Mutating a nanobody against a NADAR domain-containing protein

The target is a NADAR domain-containing protein, and the sequence shown may be just one domain of it. The binder is a nanobody, a single antibody domain with three binding loops, CDR1 to CDR3. All structures and binding effects here are inferred by computation, not observed.

Target sequence: MVDEIDRFDGKYLFLSNFYICDVEYDGILYPHTEAAFHAQKVFDDETKMKFTNVTPKQSKRLGRKVKLREDWNEVKDNIMYEVCKAKFEQNPDIRKLLLETGDATLIEGNTWNDQYWGVCRGKGRNQLGKTLMRIREELRE

Starting nanobody: QVQLVESGGALVQPGGSLRLSCAASGFDEEYATLRWYRQAPGKEREWVAGMILAVGLTSYEDSVKGRFTISRDDARNTVYLQMNSLKPEDTAVYYCNVSYFGRYWGQGTQVTVSS

Here is the predicted structure of the unmutated complex.
């Protein structure tokens, strides 16, 4: 039994927001959850559409430049949950892979010092991992 | 630019085997996932198997697991679906699908499992 998955790469790449897959959210098709997530930092569809044909790294850079909605810190966890749930509901292959992780603790280990969504050098809230474990449980239904 | 051409569909007897091919080009495998779907008459298209091309990770729908195997050739131009122990309920049009900054579909190849 695997107790813990602490990096979202290799055979666990599908857990990463950088994994390329179709994610439709609020009527717009994104190429990965990184893009879907960052696009929600704004309200207008014109700016959201700039995220529909970019790599995950480009999405992250673009997301830092947009005029951030005032309530972002209040909604970002729920938005992460919603875009990630859409990812696994809409892509049955990775939904099956997610369920096959059983009860393993999912930890987004990283080396770029993201301590909100993941864990870097033993520190972080692992909000992405918690979100994925919540989704995994809900999809077992 | 993405191009997908399926082939290999045929009439086979129950318990038989068949290999489908998808000639797939026009994308960087670092960012692509290739999938097989099928559609039986009167039913919705359903996922059968997939491969995350960057890492070769495969997954299968439960009813085909152990019977079907997805693989690719050394040149990486063609992805295969080896179908063993075929059953009448496997009868369908089989589609190759690529997710690569968009959704791309082949035209399909007919598999019929019948006495």
């Amino acid at each position: 039994m695997v107790d813990e998955i602490d990096r979202f790469d290799g055979k666990y790449l599908f857990l990463s927001n950088f994994y390329i897959c179709d994610v439709e959210y609020d009527g717009i098709l994104y190429p990965h959850t990184e893009a879907a997530f960052h696009a929600q930092k704004v309200f207008d569809d014109e700016t959201k559409m700039k995220f529909t044909n970019v790599t995950p790294k480009q999405s992250k850079r673009l997301g830092r430049k947009v005029k951030l909605r005032e309530d972002w810190n209040e909604v970002k966890d729920n938005i992460m949950y919603e875009v990630c749930k859409a990812k696994f509901e809409q892509n049955p292959d990775i939904r099956k892979l997610l369920l096959e992780t059983g009860d393993a603790t999912l930890i987004e280990g990283n080396t770029w010092n993201d301590q909100y969504w993941g864990v870097c050098r033993g520190k972080g809230r692992n909000q992405l991992g918690k979100t994925l474990m919540r989704i995994r449980e809900e999809l077992r239904e | 630019q993405v191009q997908l051409v399926e082939s290999g569909g045929a009439l086979v007897q129950p318990g038989g085997s068949l290999r489908l091919s998808c000639a797939a080009s026009g994308f960087d495998e670092e960012y692509a996932t290739l999938r097989w779907y099928r559609q039986a008459p009167g039913k919705e298209r359903e996922w059968v198997a997939g491969m995350i091309l960057a890492v070769g990770l495969t997954s299968y729908e439960d009813s085909v697991k152990g019977r079907f195997t997805i693989s690719r050739d050394d040149a990486r131009n063609t992805v295969y679906l080896q179908m063993n122990s075929l059953k009448p309920e496997d009868t369908a049009v089989y589609y190759c699908n690529v997710s690569y900054f968009g959704r791309y579909w082949g035209q399909g190849t007919q598999v019929t499992v019948s006495s």

The site on the target combines loop residues, including Gly10, Lys11, Tyr19 to Asp22 and Pro31, with a helix running through Pro92, Asp93, Lys96, Leu97 and Glu100. Residues are numbered sequentially along each chain, without an antibody numbering scheme. Each step makes one mutation in the parent sequence, meaning the best design so far, and is judged against it.

Problem: What is the expected binding outcome of Arg35Met in the binder's CDR1?

Solution: Probably improved binding. Arg35 packs against the target's Asp93 and forms a salt bridge with it, whereas neutral Met35 keeps only the packing. Elsewhere, the binder's Leu57 gains contact with the target's Phe14, and its Arg103 gains a hydrogen bond to the target's Asn91. The binder's Ser99 loses its hydrogen bond to the target's Asp22, and Arg103 no longer packs there. Methionine may let the interface settle more comfortably, though these mixed changes single out no cause. Met35 joins the parent sequence.

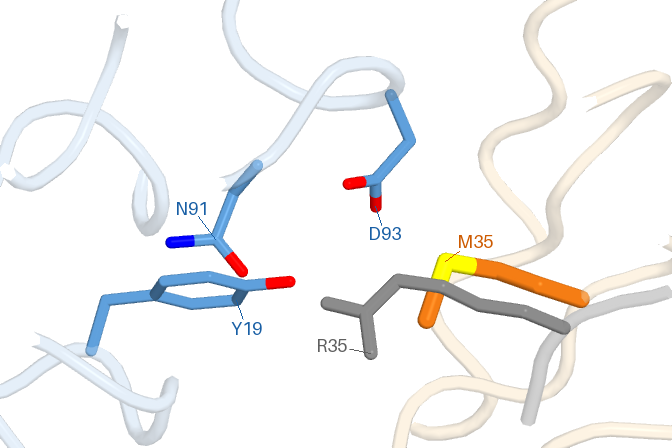
Arg35Met near the target's Tyr19, Asn91 and Asp93, with the old side chain gray, the new one orange and target residues blue. The close-ups each come from a single predicted structure, whose polar contacts are dashed; only those that persist from model to model count as bonds in the text.

Problem: What is the predicted effect of Ser99Asp in CDR3 on binding?

Solution: Negative, and strongly so. Ser99 only grazes the target's Ile20 and Cys21, but with aspartate the model cannot place the nanobody reliably. The target's Asp22 and Asp93 lie in this region, so repulsion between like charges is a plausible reason. Ser99 stays.

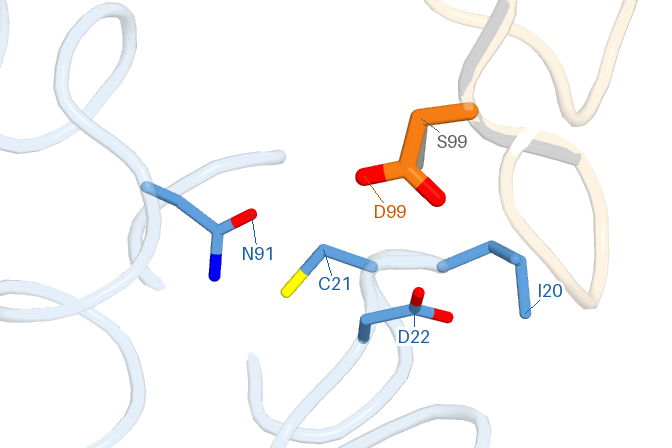
Ser99Asp overlaid on the parent's pose, with the target's Ile20, Cys21, Asp22 and Asn91.

Problem: Is Phe101Ala in CDR3 predicted to make this binder stickier?

Solution: No, far less sticky. Phe101 rests against the target's Ile20 and Pro31, and the alanine variant has no dependable binding pose. A methyl group probably cannot cover the nonpolar patch that the ring covers. The mutation is dropped.

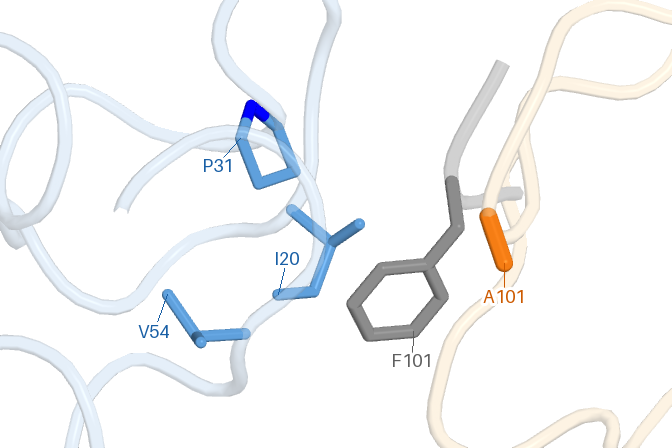
Phe101Ala overlaid on the parent's pose, beside the target's Ile20, Pro31 and Val54.

Problem: What is the computed binding verdict on Thr33Asp in CDR1?

Solution: Unfavorable, with much weaker binding predicted. Thr33 hydrogen-bonds to the target's Tyr19, while Asp33 leaves the whole placement uncertain. Aspartate can accept hydrogen bonds, but its charge is probably costly to bury, especially near the target's Asp93. The parent sequence keeps Thr33.

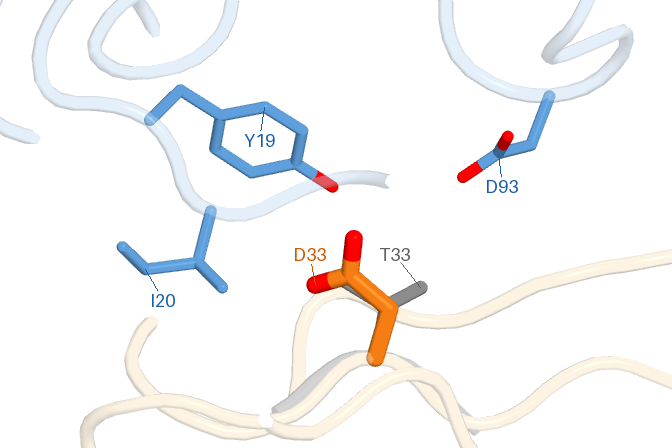
Thr33Asp overlaid on the parent's pose, with the target's Tyr19, Ile20 and Asp93.

Problem: What binding outcome is expected from Leu57Tyr in CDR2?

Solution: Probably much diminished binding. Leu57 nestles against the target's Lys11, Phe14 and Leu97, and no convincing complex emerges with tyrosine. The longer, rigid ring and its polar tip may not fit a space that suits leucine. Leu57 remains.

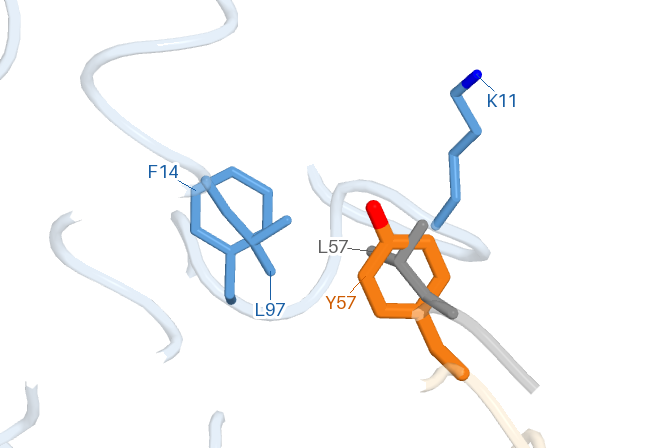
Leu57Tyr among the target's Lys11, Phe14 and Leu97.

Problem: What is the modelled effect of Phe101Tyr on binding?

Solution: Negative, by a wide margin. Tyrosine adds only a hydroxyl to the ring that lies on the target's Ile20 and Pro31, yet the pose becomes unreliable. That hydroxyl may crowd the patch or lose its water without finding a partner. The mutation is not kept.

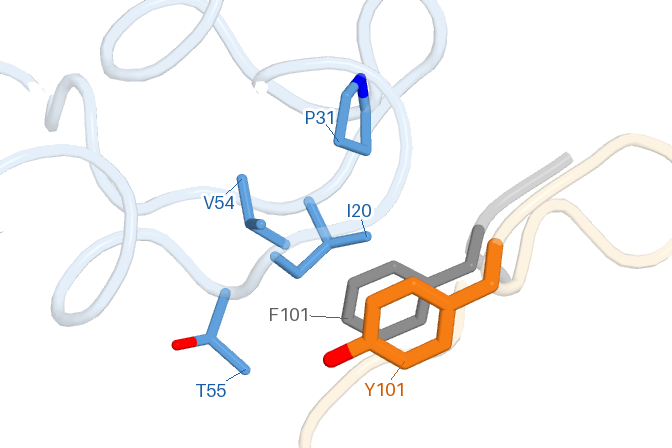
Phe101Tyr overlaid on the parent's pose, near the target's Ile20, Pro31, Val54 and Thr55.

Problem: Does Leu57Lys make the binder stickier in the prediction?

Solution: No, much less sticky. Leucine's packing on the target's Lys11, Phe14 and Leu97 gives way to an uncertain arrangement. Lysine would bring a positive charge into largely nonpolar surroundings and close to Lys11, which probably explains the loss. The parent sequence is unchanged.

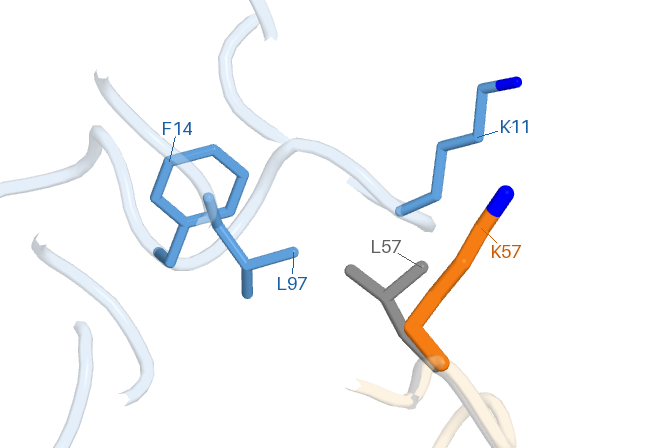
Leu57Lys overlaid on the parent's pose, with the target's Lys11, Phe14 and Leu97.

Problem: What is the predicted verdict on Phe101Leu?

Solution: Unfavorable, with far weaker binding expected. Phenylalanine reaches both Ile20 and Pro31 of the target, whereas leucine holds on to Ile20 alone. Being hydrophobic is apparently not enough here, and the reach and flat face of the ring seem to matter. Phe101 stays.

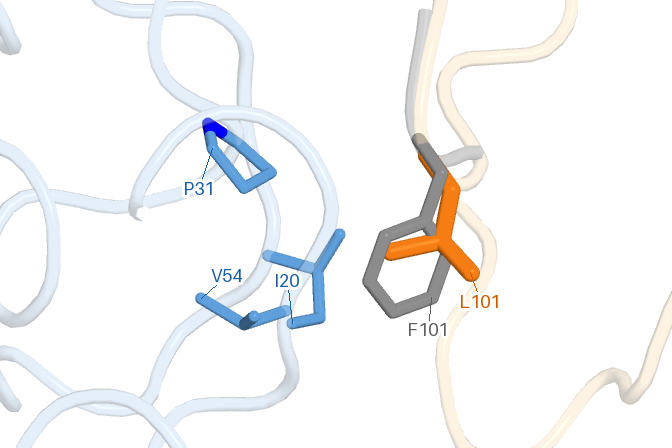
Phe101Leu beside the target's Ile20, Pro31 and Val54.

Problem: What is the expected binding outcome of Leu57Trp?

Solution: Probably greatly diminished binding. Where leucine fits against the target's Lys11, Phe14 and Leu97, tryptophan yields no trustworthy pose. Together with the tyrosine result, this suggests there is too little room for a large aromatic side chain. The mutation is set aside.

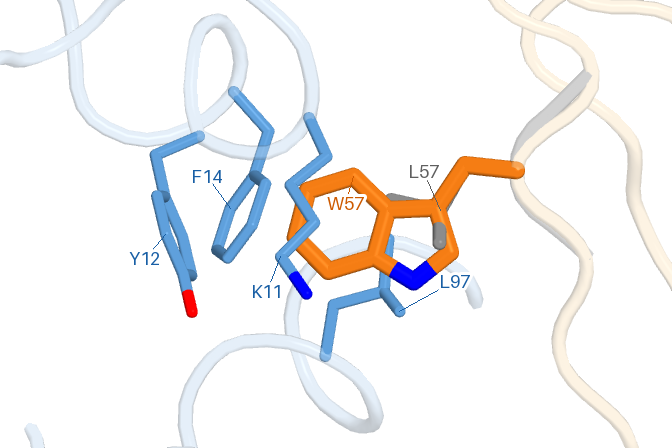
Leu57Trp overlaid on the parent's pose, near the target's Lys11, Tyr12, Phe14 and Leu97.

Problem: How is Ile52Leu in CDR2 predicted to affect binding?

Solution: Negatively, and to a large degree. Ile52 packs against the target's Tyr19, but the leucine variant cannot be positioned with any certainty. The two residues are isomers that branch at different carbons, so shape probably matters, either for meeting Tyr19 or for supporting the loop. Ile52 is retained.

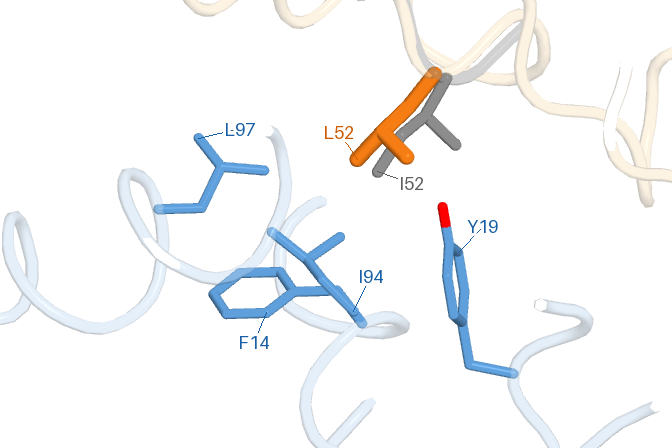
Ile52Leu with the target's Phe14, Tyr19, Ile94 and Leu97.

Problem: Is Thr33Ser expected to make the binder stickier?

Solution: Yes, stickier. Serine preserves threonine's hydrogen bond to the target's Tyr19, and the binder's Ile52 now also packs against the target's Leu97. Removing a methyl group may let the surfaces settle closer while the neutral hydroxyl, which aspartate lacks, keeps its role. Ser33 joins Met35 in the parent sequence.

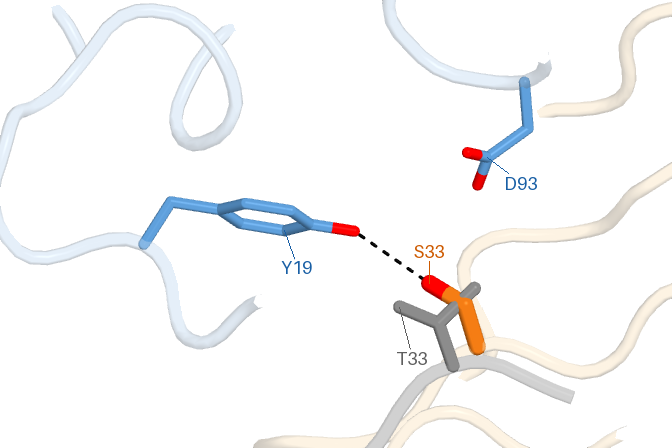
Thr33Ser near the target's Tyr19 and Asp93.

Problem: What is the computed verdict on Phe101Leu now that the parent sequence carries Ser33?

Solution: Unfavorable, with much weaker binding predicted again. Phenylalanine still lies on the target's Ile20 and Pro31, while leucine merely brushes Ile20 and Asp22. Seeing the loss in both backgrounds strengthens the inference that this patch needs the phenyl ring. Phe101 remains.

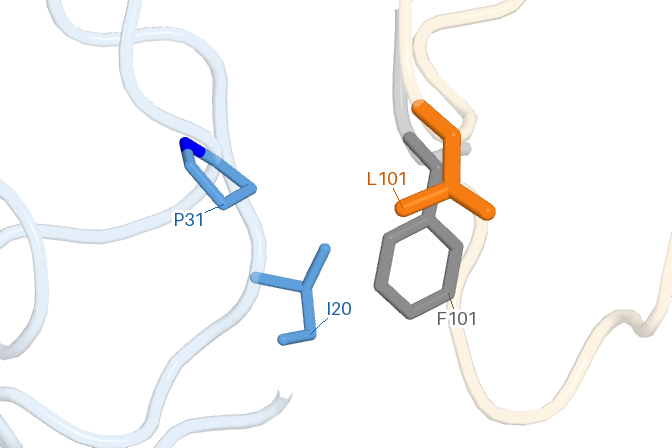
Phe101Leu in the Ser33 background, with the target's Ile20 and Pro31.

Problem: What binding outcome is expected from Tyr100Ser in CDR3?

Solution: Probably sharply diminished binding. Neither tyrosine nor serine makes lasting contact with the target, so the contacts do not explain this result. The ring may help shape CDR3 and position the neighboring Phe101. The parent sequence keeps Tyr100.

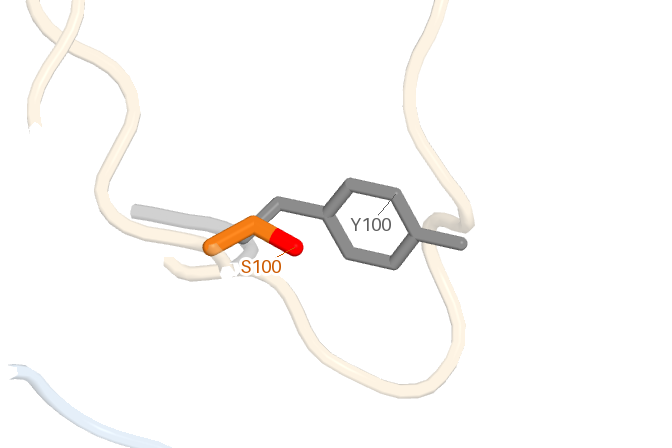
Tyr100Ser, with no target residue close enough to be drawn.

Problem: What is the predicted effect of Ser99Arg on binding?

Solution: Positive. In this parent, Ser99 only skims the target's Cys21. Arginine reaches further, packing against Cys21 and Asn91, hydrogen-bonding to Tyr19 and Asn91, and forming a salt bridge with Asp93. That aspartate thus has a charged partner again, as it did with the binder's original Arg35. A long, positive hydrogen-bond donor seems to suit this acidic region, which also fits the poor result with Asp99. Arg99 is carried forward.

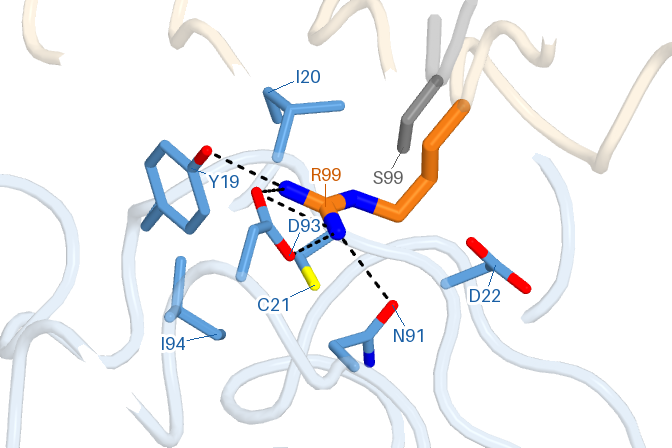
Ser99Arg among target residues including Tyr19, Cys21, Asn91 and Asp93.

Problem: Does Val55Asn in CDR2 make the modelled binder stickier?

Solution: No, about equally sticky. Val55 packs on the target's Lys11, whereas asparagine makes only glancing contact with Gly10 and Lys11. The binder's Ile52 also loses its packing on the target's Leu97. These changes appear to cost little, perhaps because position 55 lies at the rim of the interface. With no clear gain, Val55 stays.

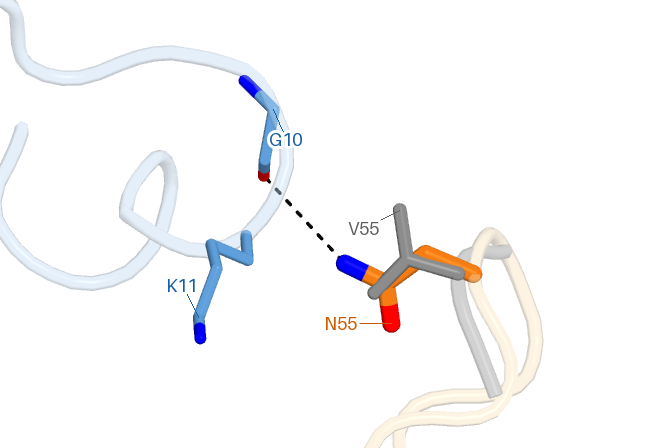
Val55Asn beside the target's Gly10 and Lys11.

The best design overall carries Thr33Ser, Arg35Met and Ser99Arg. It is predicted to bind far better than the starting nanobody, and its interface is modelled with confidence.

Final nanobody: QVQLVESGGALVQPGGSLRLSCAASGFDEEYASLMWYRQAPGKEREWVAGMILAVGLTSYEDSVKGRFTISRDDARNTVYLQMNSLKPEDTAVYYCNVRYFGRYWGQGTQVTVSS

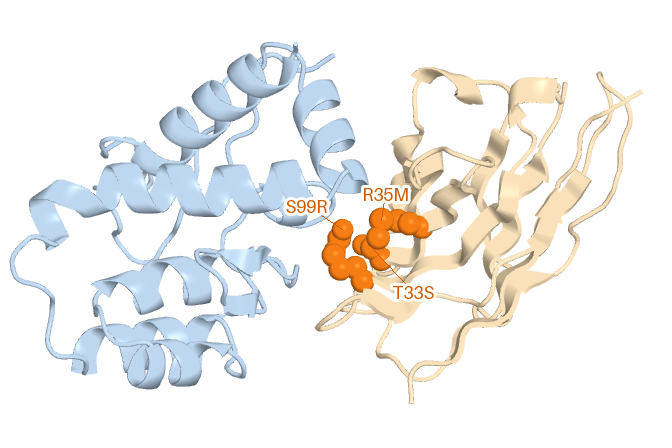
The whole final complex, with the target pale blue, the binder pale orange and the side chains that differ from the start shown as orange spheres.

Against this target, the predictions favor closely fitted nonpolar side chains around a polar center. On the binder, they favor phenylalanine at 101 for the target's Ile20 and Pro31, isoleucine at 52 for Tyr19 and Leu97, and leucine at 57 for Lys11 and Leu97. In the center, they favor a small hydroxyl at 33 for the target's Tyr19, methionine over arginine at 35, and arginine at 99 to engage Tyr19, Asn91 and Asp93.

Other modelled contacts are present but untested by mutation. The binder's Tyr31 packs on the target's Ile20, and its Trp47 and Ser59 lie against the target's helix. Salt bridges join the binder's Asp62, Lys65 and Arg103 to the target's Lys96, Glu100 and Asp22, respectively.

The predictions disfavor aspartate at binder positions 33 and 99, large rings or lysine at 57, and even the conservative substitutes tried at 52 and 101. They tolerate asparagine at 55, but favor keeping Tyr100 even though it makes no lasting contact with the target.